# A nanobody and its mutants against an ABM domain-containing protein

The starting design is a nanobody (VHH) that sits against a helix of its target, an ABM domain-containing protein, and reaches with CDR3 between that helix, the neighbouring strands and a loop. All structures and binding outcomes here come from computational predictions of the complex, and none has been measured.

Target sequence: MAIFMHVSLPGVTTDQYDTLNAKLQETPEIFDGCIAHVCVPSGDGLDIYDVWESEEHMQAFSQKIMPIAESVGLSGPGGQPESSSVHNYWIP

Starting nanobody: QVQLQESGGGLVQPGGSLRLSCAASGFTFSDSFMYWVRQAPEKGLEWVSTIDPDGDETYYKDSVKGRFTVSRDNAKNTLYLQMNSLKPEDAAQYYCAKMDEAFWLFNEDFISRGQGTQVTVSS

The two are predicted to dock like this:
Amino acid sequence: MAIFMHVSLPGVTTDQYDTLNAKLQETPEIFDGCIAHVCVPSGDGLDIYDVWESEEHMQAFSQKIMPIAESVGLSGPGGQPESSSVHNYWIP
Amino acid sequence: QVQLQESGGGLVQPGGSLRLSCAASGFTFSDSFMYWVRQAPEKGLEWVSTIDPDGDETYYKDSVKGRFTVSRDNAKNTLYLQMNSLKPEDAAQYYCAKMDEAFWLFNEDFISRGQGTQVTVSS
């Protein structure tokens, strides 16, 4: 069952996100099961919206990203994934 | 109930080595990511290392990379941290930890940890 995921990253800048994303791209298999990823500026931070192939794929990523975020100097409140079951998604 | 008990700390000279152990119970250890975190006096809790459930992937804070090695023995429900080339800035109370939930950013409010073991590096 596909999963729609939301993560709030209060106080995280787009520069910090770009640094983190560049680090994640060094091991692109960490994105296995990720169908779509959207990063949106929101207030003083960011909102992340993903579609994942399954809860298991989303959880595996979520447990691996924290040490990588720490390695680029990111820590703080937020970052808890909130998920919903997907009825339908499509990309033209 | 999650129970974690750290051991193996002590006093070493700069450049010395220590091996920390952590006995785990009260959860399925072999299904869990495990963490080492540390706290120096009057400072917040700091992430040090992470190991995945199978021990295949390990992650380290940049300042300890190449000097520290995390490992696990799932048959003994035990987590280890081999610390080599210790520096004065490594002196801290070290904790074995489990995240209560998956979070993208480290947040000390949502971890389970033991009592810790003290590592002291004399100048």
């Amino acid at each position: 069952m596909a999963i729609f995921m939301h993560v709030s990253l209060p106080g995280v800048t787009t520069d910090q996100y770009d640094t983190l994303n560049a680090k994640l791209q060094e091991t692109p298999e960490i994105f296995d099961g990720c169908i779509a990823h959207v990063c949106v500026p929101s207030g003083d931070g960011l909102d992340i919206y993903d579609v994942w192939e399954s809860e298991e794929h989303m959880q595996a990523f979520s447990q691996k990203i924290m040490p990588i975020a720490e390695s680029v100097g990111l820590s703080g409140p937020g970052g808890q994934p909130e998920s919903s079951s997907v009825h339908n998604y499509w990309i033209p | 109930q999650v129970q974690l008990q750290e051991s193996g700390g002590g006093l070493v000279q700069p450049g010395g080595s220590l091996r920390l152990s952590c006995a785990a119970s009260g959860f399925t250890f072999s299904d869990s990511f495990m963490y080492w975190v540390r706290q120096a006096p009057e400072k917040g809790l700091e992430w040090v290392s992470t190991i995945d459930p199978d021990g295949d992937e390990t992650y380290y804070k940049d300042s300890v990379k190449g000097r520290f090695t995390v490992s696990r023995d799932n048959a003994k429900n035990t987590l280890y941290l081999q610390m080599n080339s210790l520096k004065p800035e490594d002196a801290a109370q070290y904790y074995c930890a489990k995240m209560d939930e998956a979070f993208w950013l480290f947040n000390e409010d949502f971890i389970s940890r033991g009592q810790g073991t003290q590592v002291t590096v004399s100048s």

Numbering is sequential along each chain and follows no antibody scheme. Residues belong to the binder unless assigned to the target.

In CDR3, Trp104 lies among target Met5, Val7, Ile48, Phe61 and Ile65, and hydrogen-bonds to target Ser62. Leu105 meets target Leu9 and Leu74 to Gly76, while Phe106 rests on target Met66 and Glu70. The backbones of Trp104 and Phe106 pair with those of target Gly79 and Gly76, respectively. Phe33, Tyr35, Trp47, Thr50 and Tyr59 line the target helix, where Glu57 forms a salt bridge with target Lys64.

Each mutant is made from, and compared with, the best design so far, called the parent.

## Tyr35Trp, Tyr59Trp, Trp104Phe, Phe106Thr

Following these mutations, the nanobody is predicted to bind far more weakly. No reliable pose emerges. Phe104 lacks the reach and ring NH of tryptophan, and Thr106 offers target Met66 less surface, though the bulkier rings at 35 and 59 may also contribute.

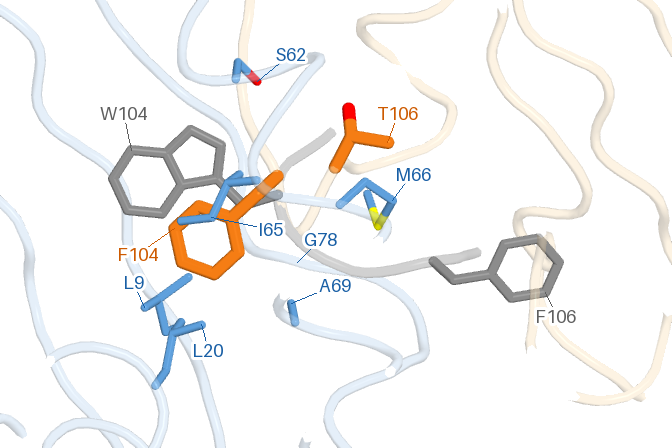
Trp104Phe and Phe106Thr near target Ser62, Ile65 and Met66, with old side chains gray, new ones orange and target residues blue. Each close-up shows one of several predicted models, with close polar atoms joined by dashes; only those that persist from model to model count as bonds in the text.

## Glu57Ala, Trp104Tyr, Phe106Tyr

This mutant is modelled as a severely compromised binder, with no dependable placement. Ala57 cannot form the salt bridge to target Lys64, and both tyrosines bring hydroxyls to largely nonpolar contacts, where burial may be costly.

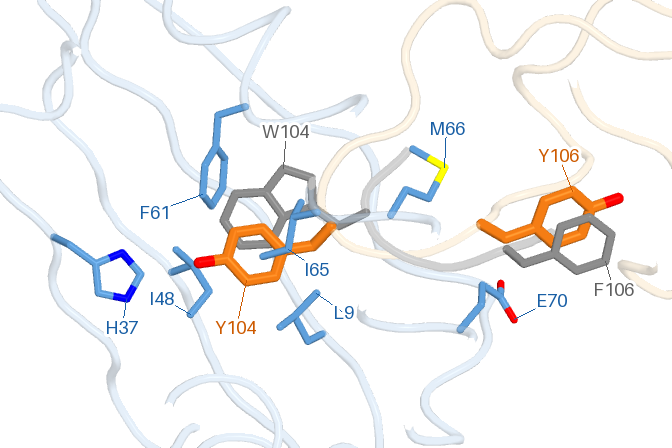
Trp104Tyr and Phe106Tyr with target Ile48, Phe61, Met66 and Glu70.

## Phe33Met, Thr50Asp, Asn107Asp

With these changes, predicted binding ends up worse. Met33 keeps target Gln63 but loses Lys64, and Asp50 only grazes target Pro67, against which threonine packed. Position 107 remains peripheral. New contacts from Tyr59 and Met99 apparently do not make up for thinner packing elsewhere along the helix.

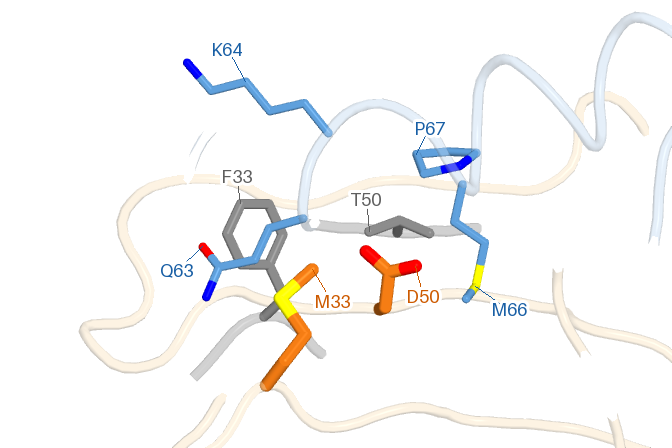
Phe33Met and Thr50Asp beside target Gln63, Lys64 and Pro67.

## Tyr35Arg, Thr50Gln, Asn107Ile

Against the target, this mutant is predicted to perform far worse than the parent. Its position is uncertain. Tyr35 and Thr50 cover target Met66 and Pro67 in the parent, a nonpolar patch that probably suits charged arginine and polar glutamine poorly.

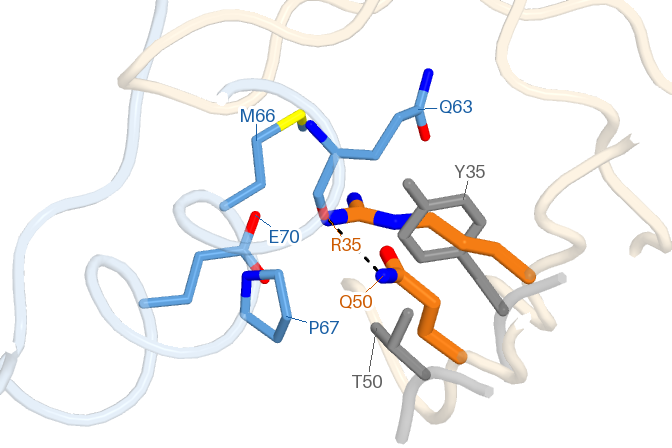
Tyr35Arg and Thr50Gln beside target Gln63, Met66 and Pro67.

## Thr50Asp, Tyr59Glu, Phe103Tyr

In computed binding, this mutant underperforms the parent. The pose shifts: position 103 leaves target Gln80, and its tyrosine packs among target Met5, Val7 and Phe61, hydrogen-bonding to target Asp50 and Trp52. However, the binder's new Asp50 and Glu59 hardly reach the helix, and Tyr35 loses target Met66. The weakened hold on the helix may outweigh the new hydrogen bonds.

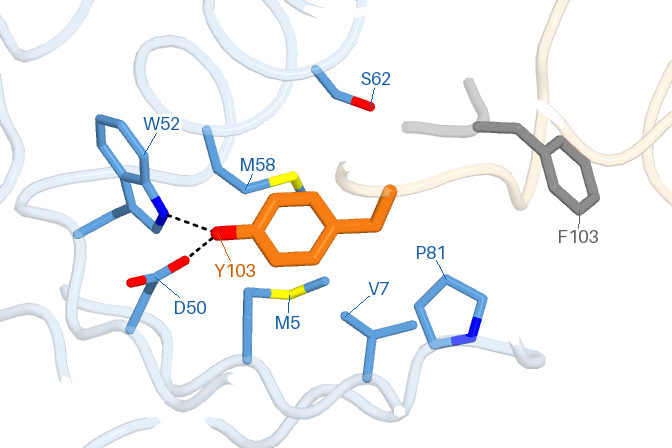
Phe103Tyr with target Met5, Val7, Asp50 and Trp52.

## Glu101Tyr, Phe103Thr, Phe106Val

Applied to the parent, these mutations yield a much looser predicted binder, without a trustworthy pose. Both residues that contacted target Gln80 are replaced, and the short, branched Val106 may fail to span target Met66 and Glu70.

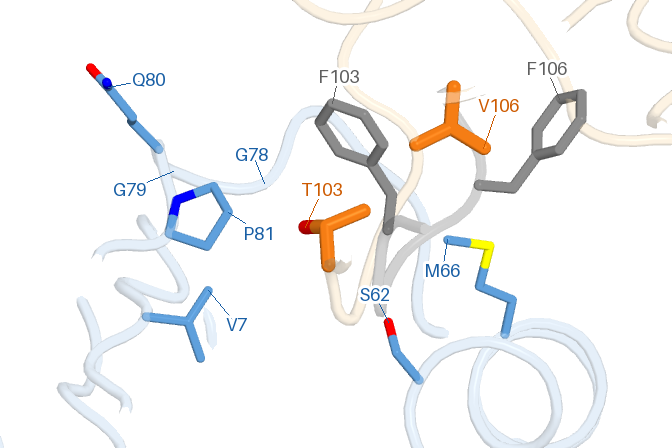
Phe103Thr and Phe106Val near target Met66, Gly79 and Gln80.

## Asp52Leu, Met99Pro, Phe103Ser, Asn107Ser

Following these mutations, the nanobody is predicted to bind more strongly. Where Phe103 leaned on target Gln80, Ser103 hydrogen-bonds to it and to the backbone of target Gly78, plausibly a better match for this polar stretch of loop. Leu52, Pro99 and Ser107 make only glancing contacts. Trp104 gains target Leu9 and Phe110 gains target Gln80, although Glu101 loses its hydrogen bond. No mutation can be credited alone, and all four pass into the new parent.

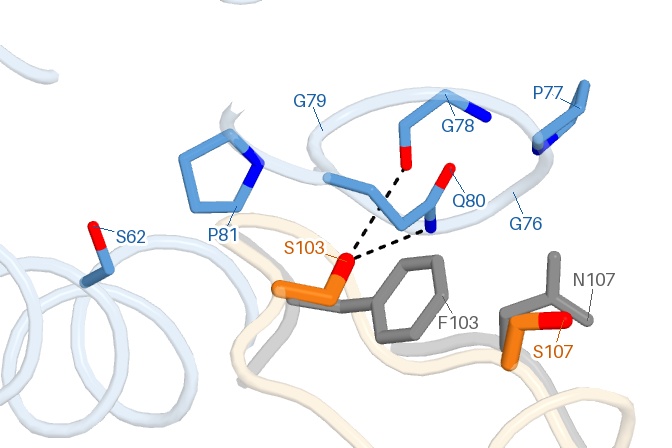
Phe103Ser and Asn107Ser along target Gly76 to Pro81.

## Ala102Leu, Ser103Gly, Trp104Val

This mutant behaves in prediction as a greatly compromised binder. Val104 keeps the backbone bond to target Gly79 but no longer reaches target Met5, Val7, Leu9, Ile48 or Phe61. Gly103 loses the serine's hydrogen bonds, and Leu102 trades target Gln63 for Gln59. The vacated hydrophobic pocket is a likely cause.

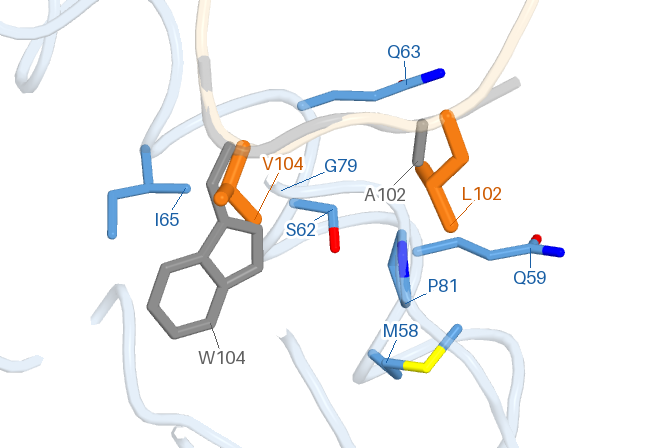
Trp104Val and Ala102Leu with target Gln59, Ser62, Ile65 and Gly79.

## Tyr35Leu, Glu101Arg, Ser103Arg, Phe106Leu

With this set, the nanobody is expected to end up binding far worse. The contacts explain little: both leucines keep their predecessors' partners, and both arginines engage the target loop. Phe33 and Ala102 lose some packing, and leucine may cover target Met66 less fully than the aromatic rings.

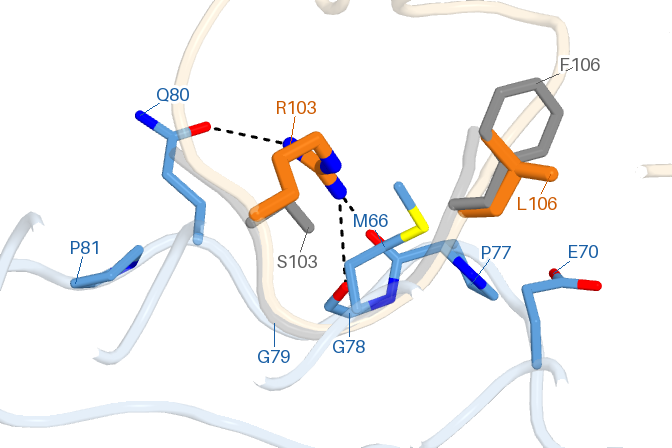
Ser103Arg and Phe106Leu near target Met66, Glu70, Pro77 and Gln80.

## Ser30Arg, Pro53Ala, Glu101His

Against the target, this mutant is predicted to perform better than the parent. Glu101 only brushed target Gln80, whereas His101 packs against it and hydrogen-bonds to it, as a flat polar ring can. Positions 30 and 53 make no lasting contact before or after. The Glu57 salt bridge is regained and Ser103 bonds to the backbone of target Gly79, while Phe33, Thr50 and Ala102 shed some packing. His101 is a plausible but unproven contributor, and all three mutations are carried forward.

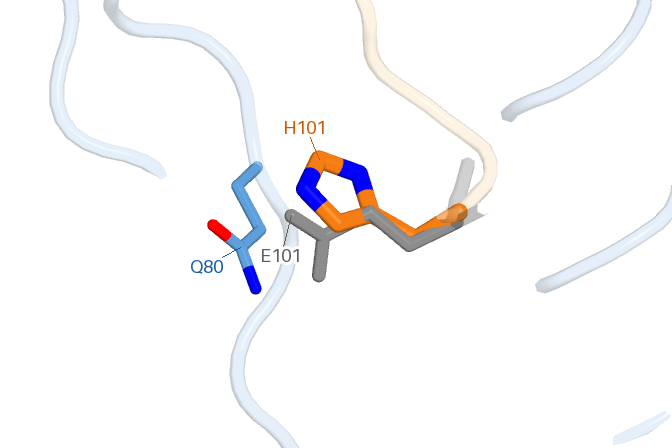
Glu101His beside target Gln80.

## Thr28Lys, Ser32Ala, Ile111Leu

In modelled binding, this mutant outperforms the parent. None of these positions touches the target consistently, before or after, so the contacts do not explain the gain. This mutant becomes the parent.

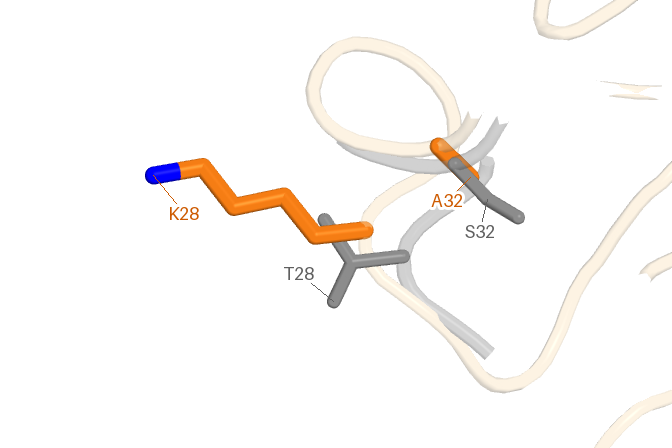
Thr28Lys and Ser32Ala, with no target residue near enough to be drawn.

## Glu57Gln, His101Ser, Trp104Ile, Leu105Tyr

These mutations yield a far looser predicted binder, which cannot be placed reliably. Gln57 lacks the charge that paired with target Lys64, Ile104 probably underfills the pocket, and Tyr105 may fit poorly beside target Leu9 and Leu74.

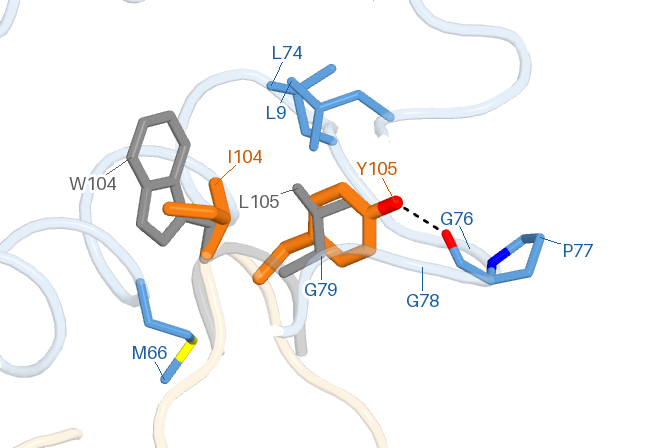
Leu105Tyr and Trp104Ile near target Leu9, Leu74 and Gly79.

## Ala102Val, Trp104Val, Phe106His

After these substitutions, binding is predicted to be much weaker. The complex is poorly defined. Valine again removes the large ring at 104, while histidine presents a more polar face to target Met66. Either could be responsible, as could the added bulk at 102.

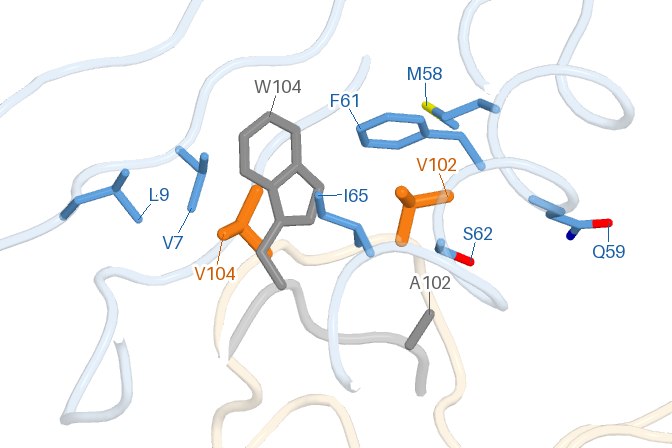
Trp104Val and Ala102Val with target Val7, Gln59, Phe61 and Ser62.

## Phe33His, His101Lys, Ala102Gln, Phe110Asn

This mutant is computed to be a heavily compromised binder. His33 and Gln102 add hydrogen bonds to target Gln63 and Gln59, respectively, but positions 101 and 110 lose touch with target Gln80. Ser103 also loses its bond to target Gly79, and Trp104 its contact with target Leu9. The added polar bonds, which must compete with water, seem insufficient to offset a less well seated CDR3.

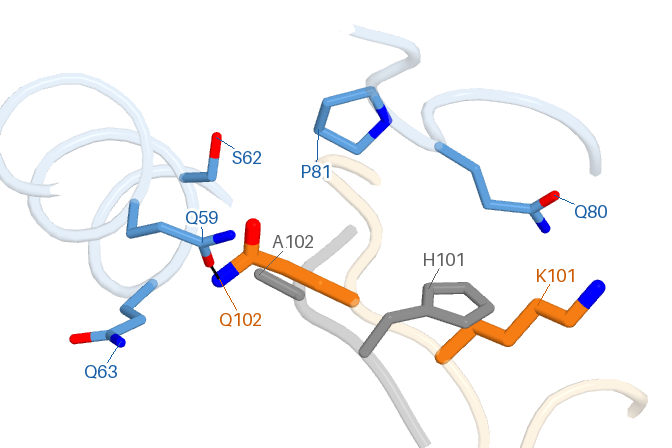
Ala102Gln and His101Lys near target Gln59, Ser62 and Gln80.

## Leu52Asn, Tyr59Asp, His101Ser

As for this combination, predicted binding ends up far worse. Ser101 replaces packing on target Gln80 with a hydrogen bond. Asn52 gives up target Lys64, Asp59 gives up target Pro67, and Trp47 comes away from target Met66 and Glu70. Despite some new contacts elsewhere, reduced nonpolar coverage of the helix probably dominates.

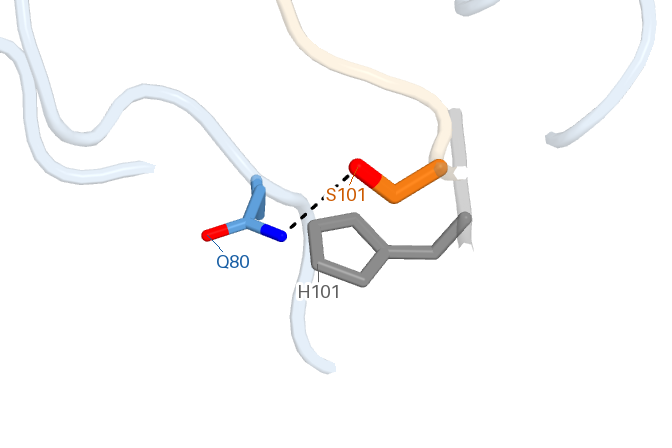
His101Ser beside target Gln80.

## Thr50Val, Ala102Leu, Leu105Thr, Phe106Asn

This mutant is expected to perform far worse than the parent, and has no credible pose. The smaller, polar Thr105 and Asn106 would probably sacrifice hydrophobic packing against target Leu9, Leu74 and Met66.

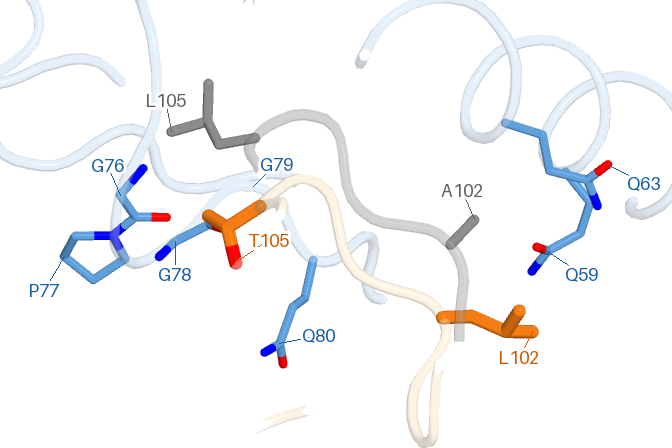
Leu105Thr and Ala102Leu, laid onto the parent's pose, near target Gln59, Gln63 and Gly76.

## His101Lys, Trp104Tyr, Leu105Gly

This mutant's computed binding falls far short of the parent's. Its binding geometry is unresolved. Gly105 has no side chain to offer target Leu9 and Leu74 and may loosen CDR3, while Tyr104 cannot reproduce the shape of tryptophan.

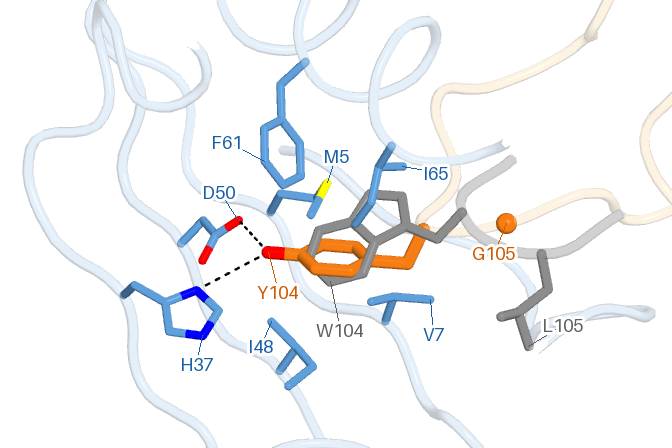
Trp104Tyr and Leu105Gly with target Met5, Val7, Ile48 and Phe61.

## Leu52Phe, Trp104Tyr, Leu105His, Phe110His

Applied to the parent, these mutations give a much looser predicted binder, again without a reliable pose. Tyr104 and His105 bring polar groups to positions that both packed against target Leu9, suggesting that a ring alone does not satisfy this hydrophobic site.

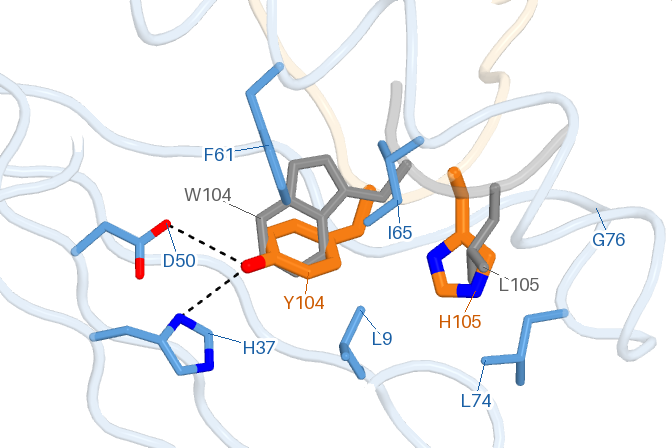
Trp104Tyr and Leu105His near target Leu9, Phe61, Ile65 and Leu74.

## The design with the retained mutations

The best design overall combines Asp52Leu, Met99Pro, Phe103Ser and Asn107Ser with Ser30Arg, Pro53Ala and Glu101His, followed by Thr28Lys, Ser32Ala and Ile111Leu. It is predicted to bind far better than the starting design, and its interface is modelled with confidence.

Final nanobody: QVQLQESGGGLVQPGGSLRLSCAASGFKFRDAFMYWVRQAPEKGLEWVSTILADGDETYYKDSVKGRFTVSRDNAKNTLYLQMNSLKPEDAAQYYCAKPDHASWLFSEDFLSRGQGTQVTVSS

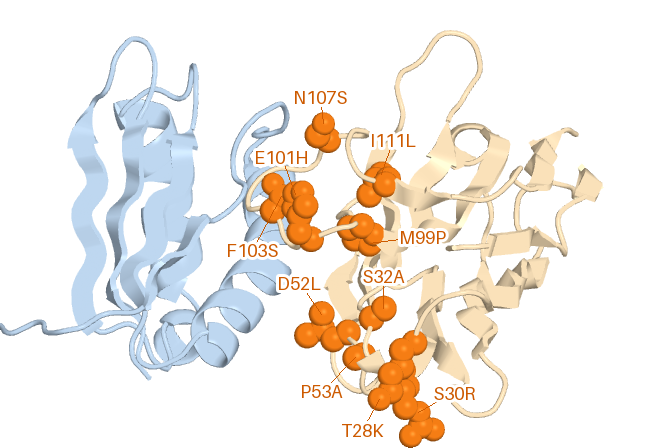
The final complex, with the target pale blue, the binder pale orange and side chains that differ from the start as orange spheres.

## What the target wants from a binder

The predictions favor a hydrophobic CDR3 anchor: Trp104 in the pocket between the target's strands and helix, Leu105 against target Leu9 and Leu74, and Phe106 over target Met66, with backbone bonds to target Gly79 and Gly76. Every mutant altering any of these three residues is predicted to bind far worse, even with aromatic replacements. Because mutations always come in groups, preferences at single positions remain inferences.

Beside the anchor, the favored arrangement is a small Ala102, a Ser103 that hydrogen-bonds to the target loop's backbone, and a His101 ring against target Gln80. Along the helix, it is aromatic or aliphatic cover from Phe33, Tyr35, Trp47, Leu52 and Tyr59, with acidic Glu57 opposite target Lys64.

The predictions disfavor a smaller or more polar anchor, added bulk at 102, and charged residues at 35, 50 or 59, which face target Met66 and Pro67. They also disfavor gaining hydrogen bonds at the expense of existing packing.